Mutating a minibinder against a bacterial protein adenylyltransferase

The target is a bacterial protein adenylyltransferase.

Target sequence: MSDKIYCYPNSDVLINKLNIHDRDKLREAERKLTMLRLMDLLEKPVTGKFDFEHLRNIHKYIFQDIYSWAGKIRTVDIAKSNMFCKVPFIEMQASELFRKLQNDDYLKRLPKEKFVQKAAYYFSEINALHPFREGNGRTQRELIRQLAYESGYILHFAVISEKEMVEASIDSFICDYKKMEALFTKITEIR

Starting binder sequence: SYLDYLVNNPEAAKKYIRDEFKGSGSSKFDIKKLIKETYKIFDESQGDPKKKLLKALKEMVKKYF

This is the structural model for those sequences.
């Protein structure tokens, strides 16, 4: 079954709370509304236990004005990539990944070099999980930013180019985290 | 908060603005104007610096998006 169940009939435009059927108008409205929500998170983040529920609650907050499925796990595989987790395995894989994060004590009290290795790993594995129909990038960056902040680090995601992130992500799908670690080394500041 | 970091590190805040707003179709000129307007609102506002910066950022989103 294709991802067309998320779209208006005979369209690739996502069904949305604004009743926008034009692709460019939806993109513009989504960007504006999610940006306002992201600004709110600078002051008062959506907090939690750094588990799958926390990730879902961040997504819900950011996208709640746009999509009825904000914070909900997708029900279709992502057609453009075989590298993302398949729907039947999302909950199990999420549970295992976040249990591992708990066992790593949420990366607390790590020197920068070790923190960067672990942060790159978890960022990459959440990226591969890809649990939402859209908005995974913004959501995972916010979760990892909070994790870093609680661990004594500031993450400067804005200095990473789109090309650099794509290249690092491609390698991470085959468990080569070296490029992602290099990016996290560059962007991680001790608080 | 991350907002505290941006208030206390203006060059980081300018970089944040450039990167978060660049998808608006802005030219290099538009970004410089946007940064100037953000800090004009910030400077003209009263009260807590964090709330001043947040207000300025949200006004720029409303104006340019």
């Amino acid at each position: 079954m294709s991802d067309k169940i998320y779209c208006y009939p005979n369209s690739d435009v996502l069904i949305n709370k604004l009743n926008i059927h034009d692709r460019d108008k939806l993109r513009e409205a989504e960007r504006k509304l999610t940006m306002l929500r992201l600004m709110d998170l600078l002051e008062k983040p959506v907090t939690g236990k750094f588990d799958f529920e926390h990730l879902r609650n961040i997504h819900k907050y950011i996208f709640q004005d746009i999509y009825s499925w904000a914070g909900k796990i997708r029900t279709v595989d992502i057609a453009k990539s075989n590298m993302f987790c398949k729907v039947p395995f999302i909950e199990m894989q999420a549970s295992e990944l976040f249990r591992k994060l708990q066992n790593d004590d949420y990366l607390k009290r790590l020197p920068k070099e070790k923190f960067v290795q672990k942060a790159a790993y978890y960022f990459s594995e959440i990226n591969a999980l890809h649990p939402f129909r859209e908005g995974n990038g913004r959501t995972q960056r916010e979760l990892i930013r909070q994790l870093a902040y609680e661990s004594g680090y500031i993450l400067h995601f804005a200095v990473i180019s789109e090309k650099e992130m794509v290249e690092a992500s491609i390698d991470s799908f085959i468990c080569d985290y070296k490029k992602m670690e290099a990016l996290f080394t560059k962007i991680t500041e001790i608080r | 908060s991350y907002l505290d970091y941006l208030v206390n590190n203006p060059e980081a805040a300018k970089k944040y603005i450039r990167d978060e707003f660049k998808g608006s179709g802005s030219s290099k000129f538009d970004i410089k104007k946007l940064i100037k307007e953000t800090y004009k609102i910030f400077d003209e506002s009263q009260g807590d610096p964090k709330k001043k910066l947040l207000k300025a950022l949200k006004e720029m989103v409303k104006k340019y998006f």

All structures and binding outcomes here come from computation, and none has been measured.

1. Q: What does p.Phe65Met do at the binder's C-terminus? A: It is predicted to be very harmful, and the starting sequence remains the working design. Phe65 rests against target Arg31, Lys32 and Met35, whereas the mutant cannot be placed reliably on the target. A broad, rigid ring probably covers the hydrocarbon parts of these long side chains better than a thin, flexible methionine.

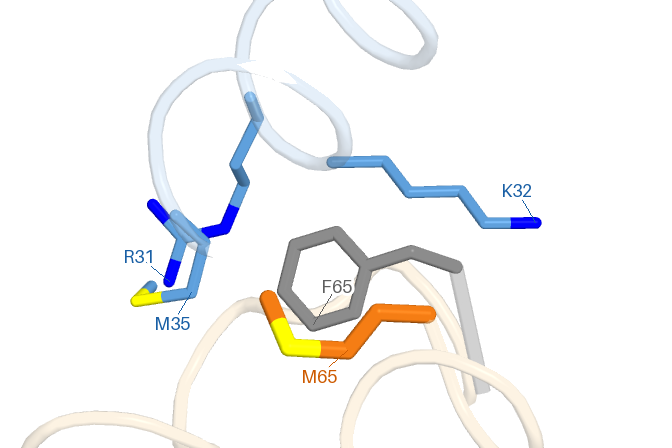
The p.Phe65Met site, with the old side chain in gray, the new one in orange and target Arg31, Lys32 and Met35 in blue. In every panel, a dashed line is a polar contact in that particular model; only those that persist from model to model count as bonds in the text.

2. Q: How does p.Leu6Thr fare in the binder's first helix? A: The modelled interaction gets weaker, so Leu6 stays. This leucine makes a hydrophobic contact with target Leu42. The mutant has no dependable bound structure to inspect, but threonine is shorter and partly polar, and may cover Leu42 poorly.

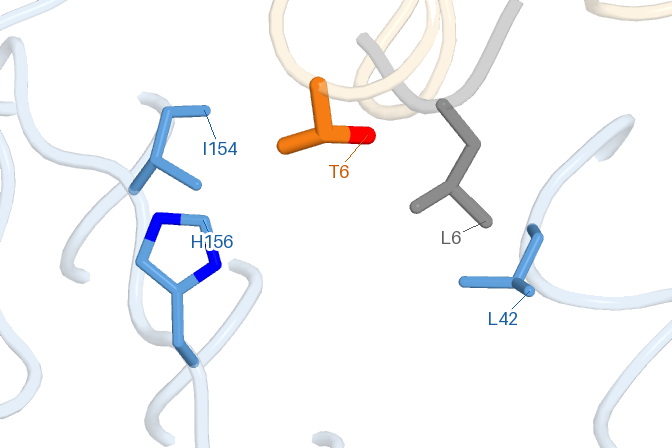
The p.Leu6Thr site with target Leu42, Ile154 and His156.

3. Q: What about p.Leu6Lys at the same position? A: It is predicted to be very harmful and is dropped. In place of Leu6 lying against target Leu42, the model leaves the binder's position uncertain. Lysine has the length that threonine lacks but brings a charge, so the two mutants together suggest a need for a nonpolar side chain.

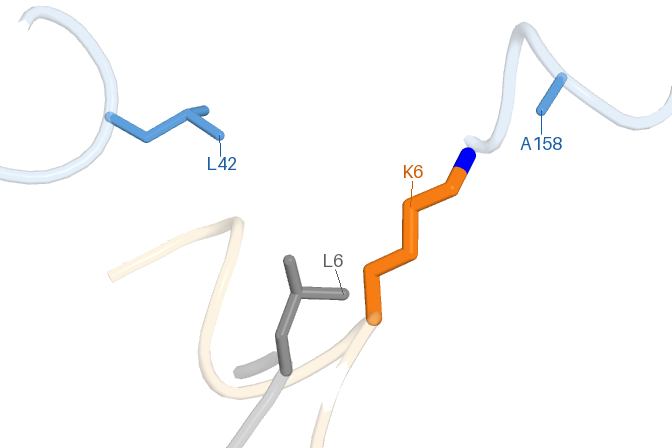
A view of p.Leu6Lys with target Leu42 and Ala158.

4. Q: What follows from p.Leu3Tyr, near the start of the first helix? A: The modelled interaction weakens, and the working design is unchanged. Binder Leu3 sits against target Leu42 and Glu43, and its backbone hydrogen-bonds to that of Leu42. No trustworthy arrangement emerges with tyrosine, whose ring may be too bulky where the two backbones come so close.

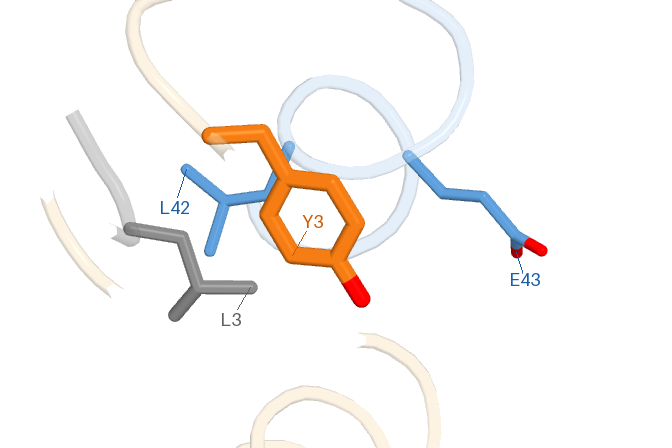
The p.Leu3Tyr mutation beside target Leu42 and Glu43.

5. Q: How does the design respond to p.Ala12Asp in the second helix? A: The mutation is predicted to be helpful and joins the working design. Ala12 has no consistent target contact, while Asp12 reaches target His156. It also lies near the like-charged target Glu189, and binder Tyr5 loses its hydrogen bond to that glutamate. The added contact with the polar histidine ring apparently outweighs these costs.

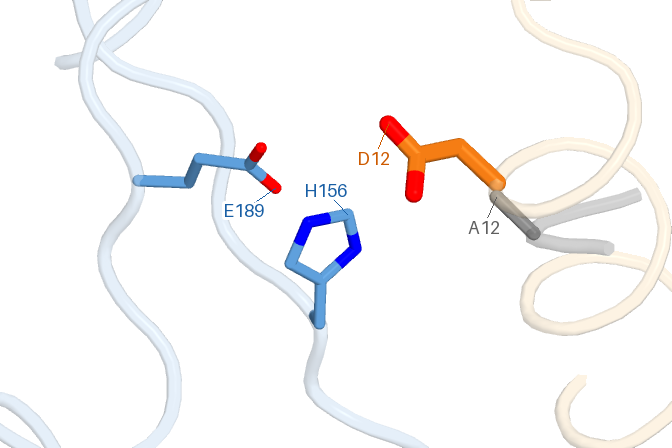
The p.Ala12Asp site with target His156 and Glu189.

6. Q: What does p.Lys15Leu do, one turn further along? A: The modelled interaction gets stronger, and Leu15 is carried forward with Asp12. Both lysine and leucine lie against target His156, but leucine may give the ring a better nonpolar surface to rest on. Elsewhere, binder Lys51 regains a salt bridge to target Glu43 seen in the starting design, which could also contribute.

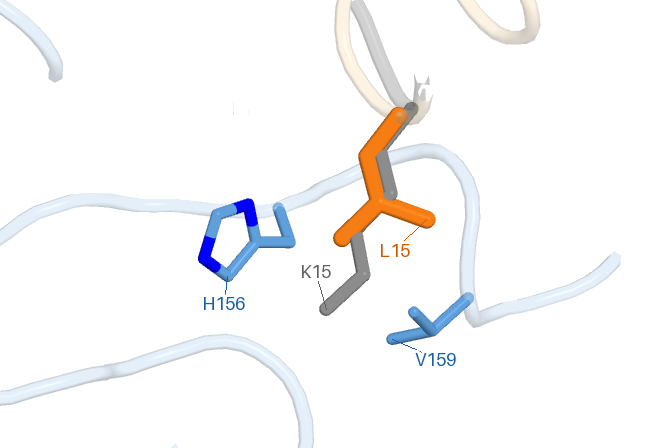
A view of p.Lys15Leu with target His156 and Val159.

7. Q: What is the effect of p.Ser24Asn, in the loop after the second helix? A: It is predicted to be harmless but brings no gain, so Ser24 stays. Serine makes no lasting contact, and asparagine only grazes target Arg31. Exchanging small polar residues at the rim of the interface seems to matter little.

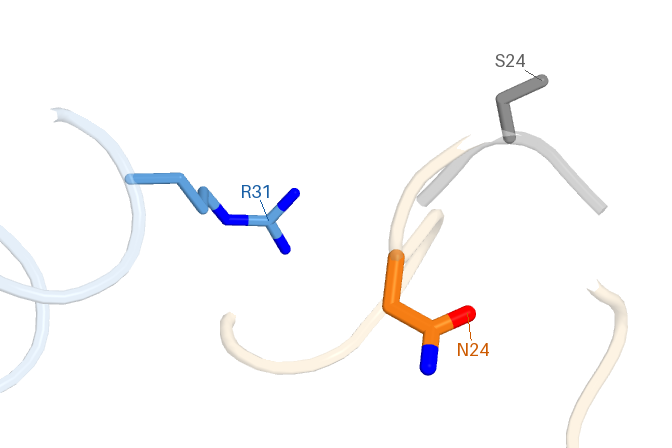
The p.Ser24Asn site near target Arg31, with the old binder superimposed on the new pose.

8. Q: How does p.Asp19Phe fare in the second helix? A: The modelled interaction gets much weaker, and the mutation is discarded. Asp19 fits against target Phe157 and Ala158, whereas the mutant yields no convincing complex. Although those neighbors are hydrophobic, the space beside them may be too small for a phenyl ring, or the aspartate's charge may matter.

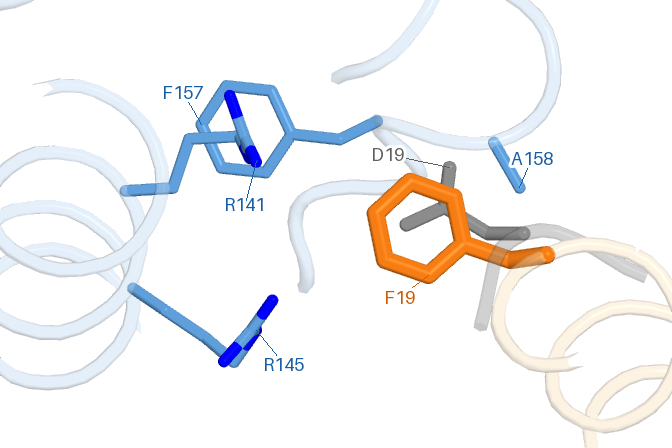
The p.Asp19Phe site with target Arg141, Arg145, Phe157 and Ala158.

9. Q: What happens with p.Leu3Ile, back in the first helix? A: It is predicted to be harmful, so Leu3 remains. Isoleucine keeps leucine's contacts with target Leu42 and Glu43, including the backbone hydrogen bond, and binder Lys22 even gains a hydrogen bond to the backbone of target Ala158. The contacts do not explain the loss, though both substitutions here hint that leucine's particular shape is preferred.

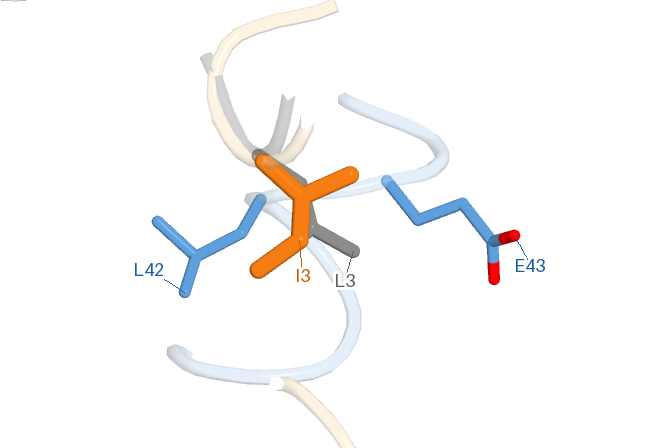
A view of p.Leu3Ile with target Leu42 and Glu43.

10. Q: What does the same exchange do in the second helix, as p.Leu15Ile? A: The modelled interaction gets weaker, and the working design keeps Leu15. Leucine rests on target His156, but isoleucine only brushes His156 and Ala158, and binder Asp19 loses its contact with target Phe157. Branching closer to the backbone probably puts the bulk in a less useful place, so being hydrophobic is not enough.

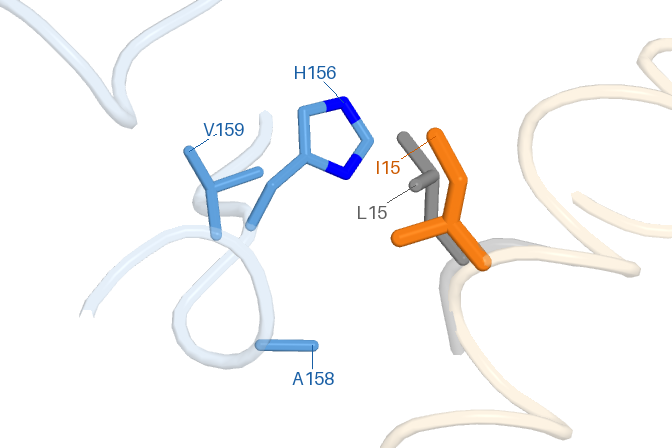
The p.Leu15Ile site with target His156, Ala158 and Val159.

11. Q: How does the design respond to p.Lys58Val in the fourth helix? A: This mutation is predicted to be very harmful and is not kept. Lys58 does two jobs, laying its hydrocarbon stem on target Leu36 and forming a salt bridge with target Asp40. Short, uncharged valine cannot make that bridge and only skims target Leu36 and Met39, which likely accounts for the drop.

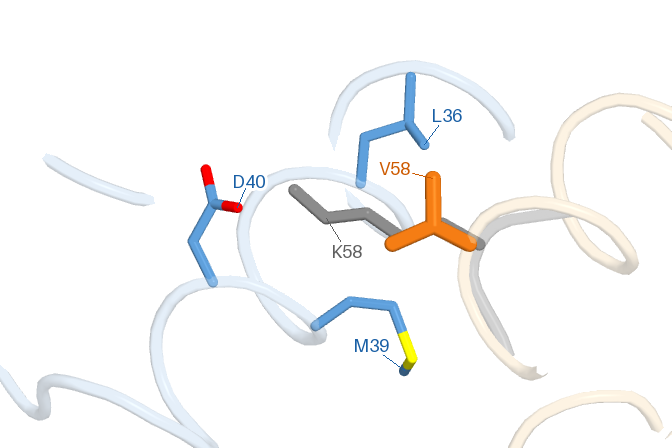
The p.Lys58Val mutation beside target Leu36, Met39 and Asp40.

12. Q: What follows from p.Ser1Thr at the binder's N-terminus? A: The modelled interaction stays about the same, and Ser1 is retained. Threonine preserves the backbone hydrogen bond to target Tyr149 but gives up serine's contact with target Glu43, while binder Tyr2 loses its backbone hydrogen bond to target Leu42. The tip of the chain appears to tolerate some rearrangement.

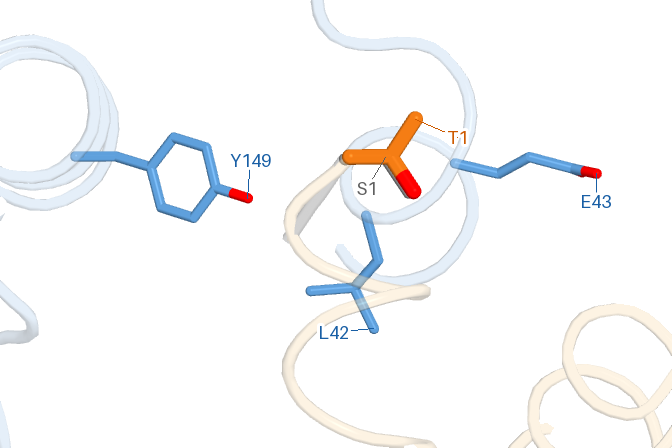
A view of p.Ser1Thr with target Leu42, Glu43 and Tyr149.

13. Q: What is the effect of p.Lys33Ala in the third helix? A: It is predicted to be helpful and enters the working design alongside Asp12 and Leu15. Neither lysine nor alanine here touches the target consistently, so the contacts offer no explanation. Alanine favors helices and might steady the binder's own fold, but that is conjecture.

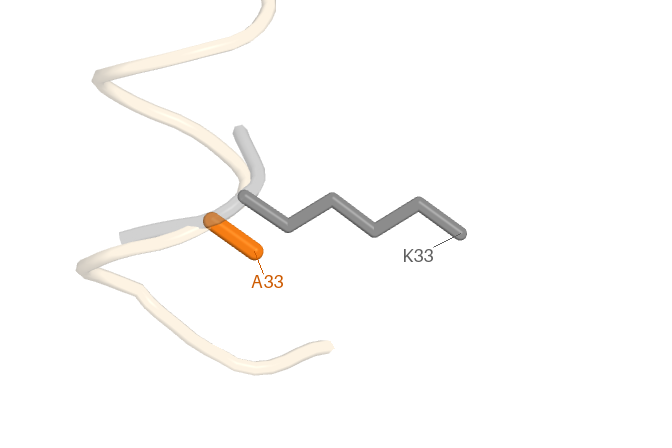
The p.Lys33Ala site, with no target residue near enough to be drawn.

14. Q: What does p.Lys62Glu do in the fourth helix? A: It is predicted to be harmless, with no advantage, and is not adopted. Lys62 makes only glancing contact with target Lys32, whereas glutamate forms a salt bridge with it. Such a pair may add little at the edge of an interface, where water already stabilizes both charges.

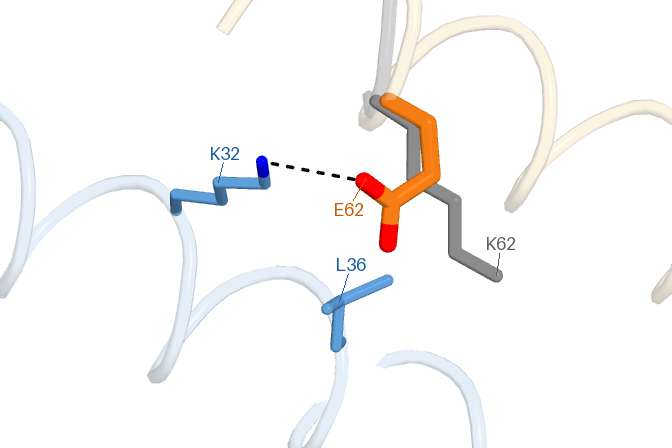
The p.Lys62Glu site with target Lys32 and Leu36.

15. Q: How does the neighboring p.Val61Leu fare? A: The modelled interaction becomes much weaker, so Val61 stays. Both side chains nestle among target Lys32, Met35, Leu36 and Met39, but the mutant loses the salt bridge from binder Lys51 to target Glu43. Leucine's extra carbon may overfill a snug site and shift the fourth helix, disturbing a contact several turns away.

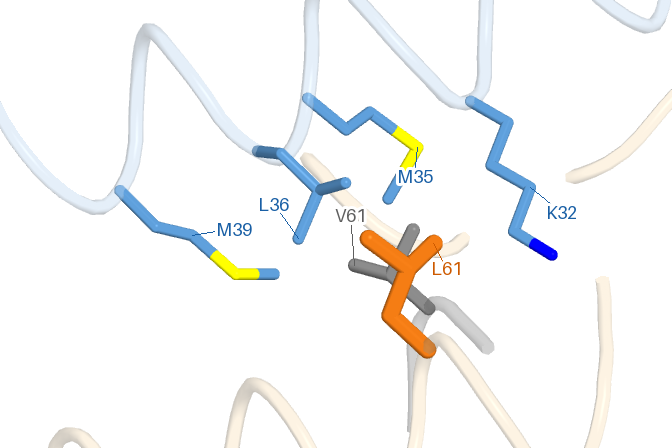
The p.Val61Leu mutation among target Lys32, Met35, Leu36 and Met39.

The best design overall carries p.Ala12Asp, p.Lys15Leu and p.Lys33Ala. Its interface is predicted with confidence, and its modelled interaction is much stronger than that of the starting design.

Final binder sequence: SYLDYLVNNPEDAKLYIRDEFKGSGSSKFDIKALIKETYKIFDESQGDPKKKLLKALKEMVKKYF

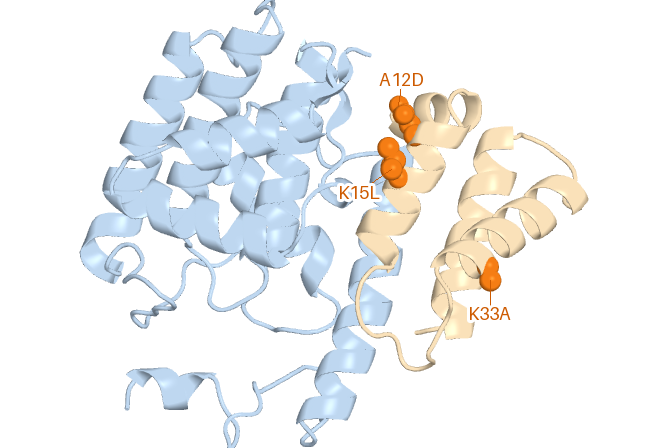
The whole final complex, with the target in pale blue, the binder in pale orange and the side chains that differ from the start as orange spheres.

The predictions favor a binder that covers the target's hydrophobic helical face, from Met35 to Leu42, with closely fitted side chains. On the binder, that means leucines at positions 3 and 6 against target Leu42, a compact valine at 61 among target Met35, Leu36 and Met39, and an aromatic ring at 65 over target Arg31, Lys32 and Met35. Long, positive side chains at binder positions 58 and 51 pair with target Asp40 and Glu43.

Along the target stretch from His156 to Ala158, the predictions favor binder Asp12, Leu15 and Asp19, and away from the interface they prefer alanine to lysine at 33. They are indifferent to the exchanges tried at binder positions 1, 24 and 62. They argue against polar or charged residues at 6, added bulk at 3, 19 or 61, isoleucine in place of leucine at 3 or 15, and giving up the lysine at 58 or the ring at 65.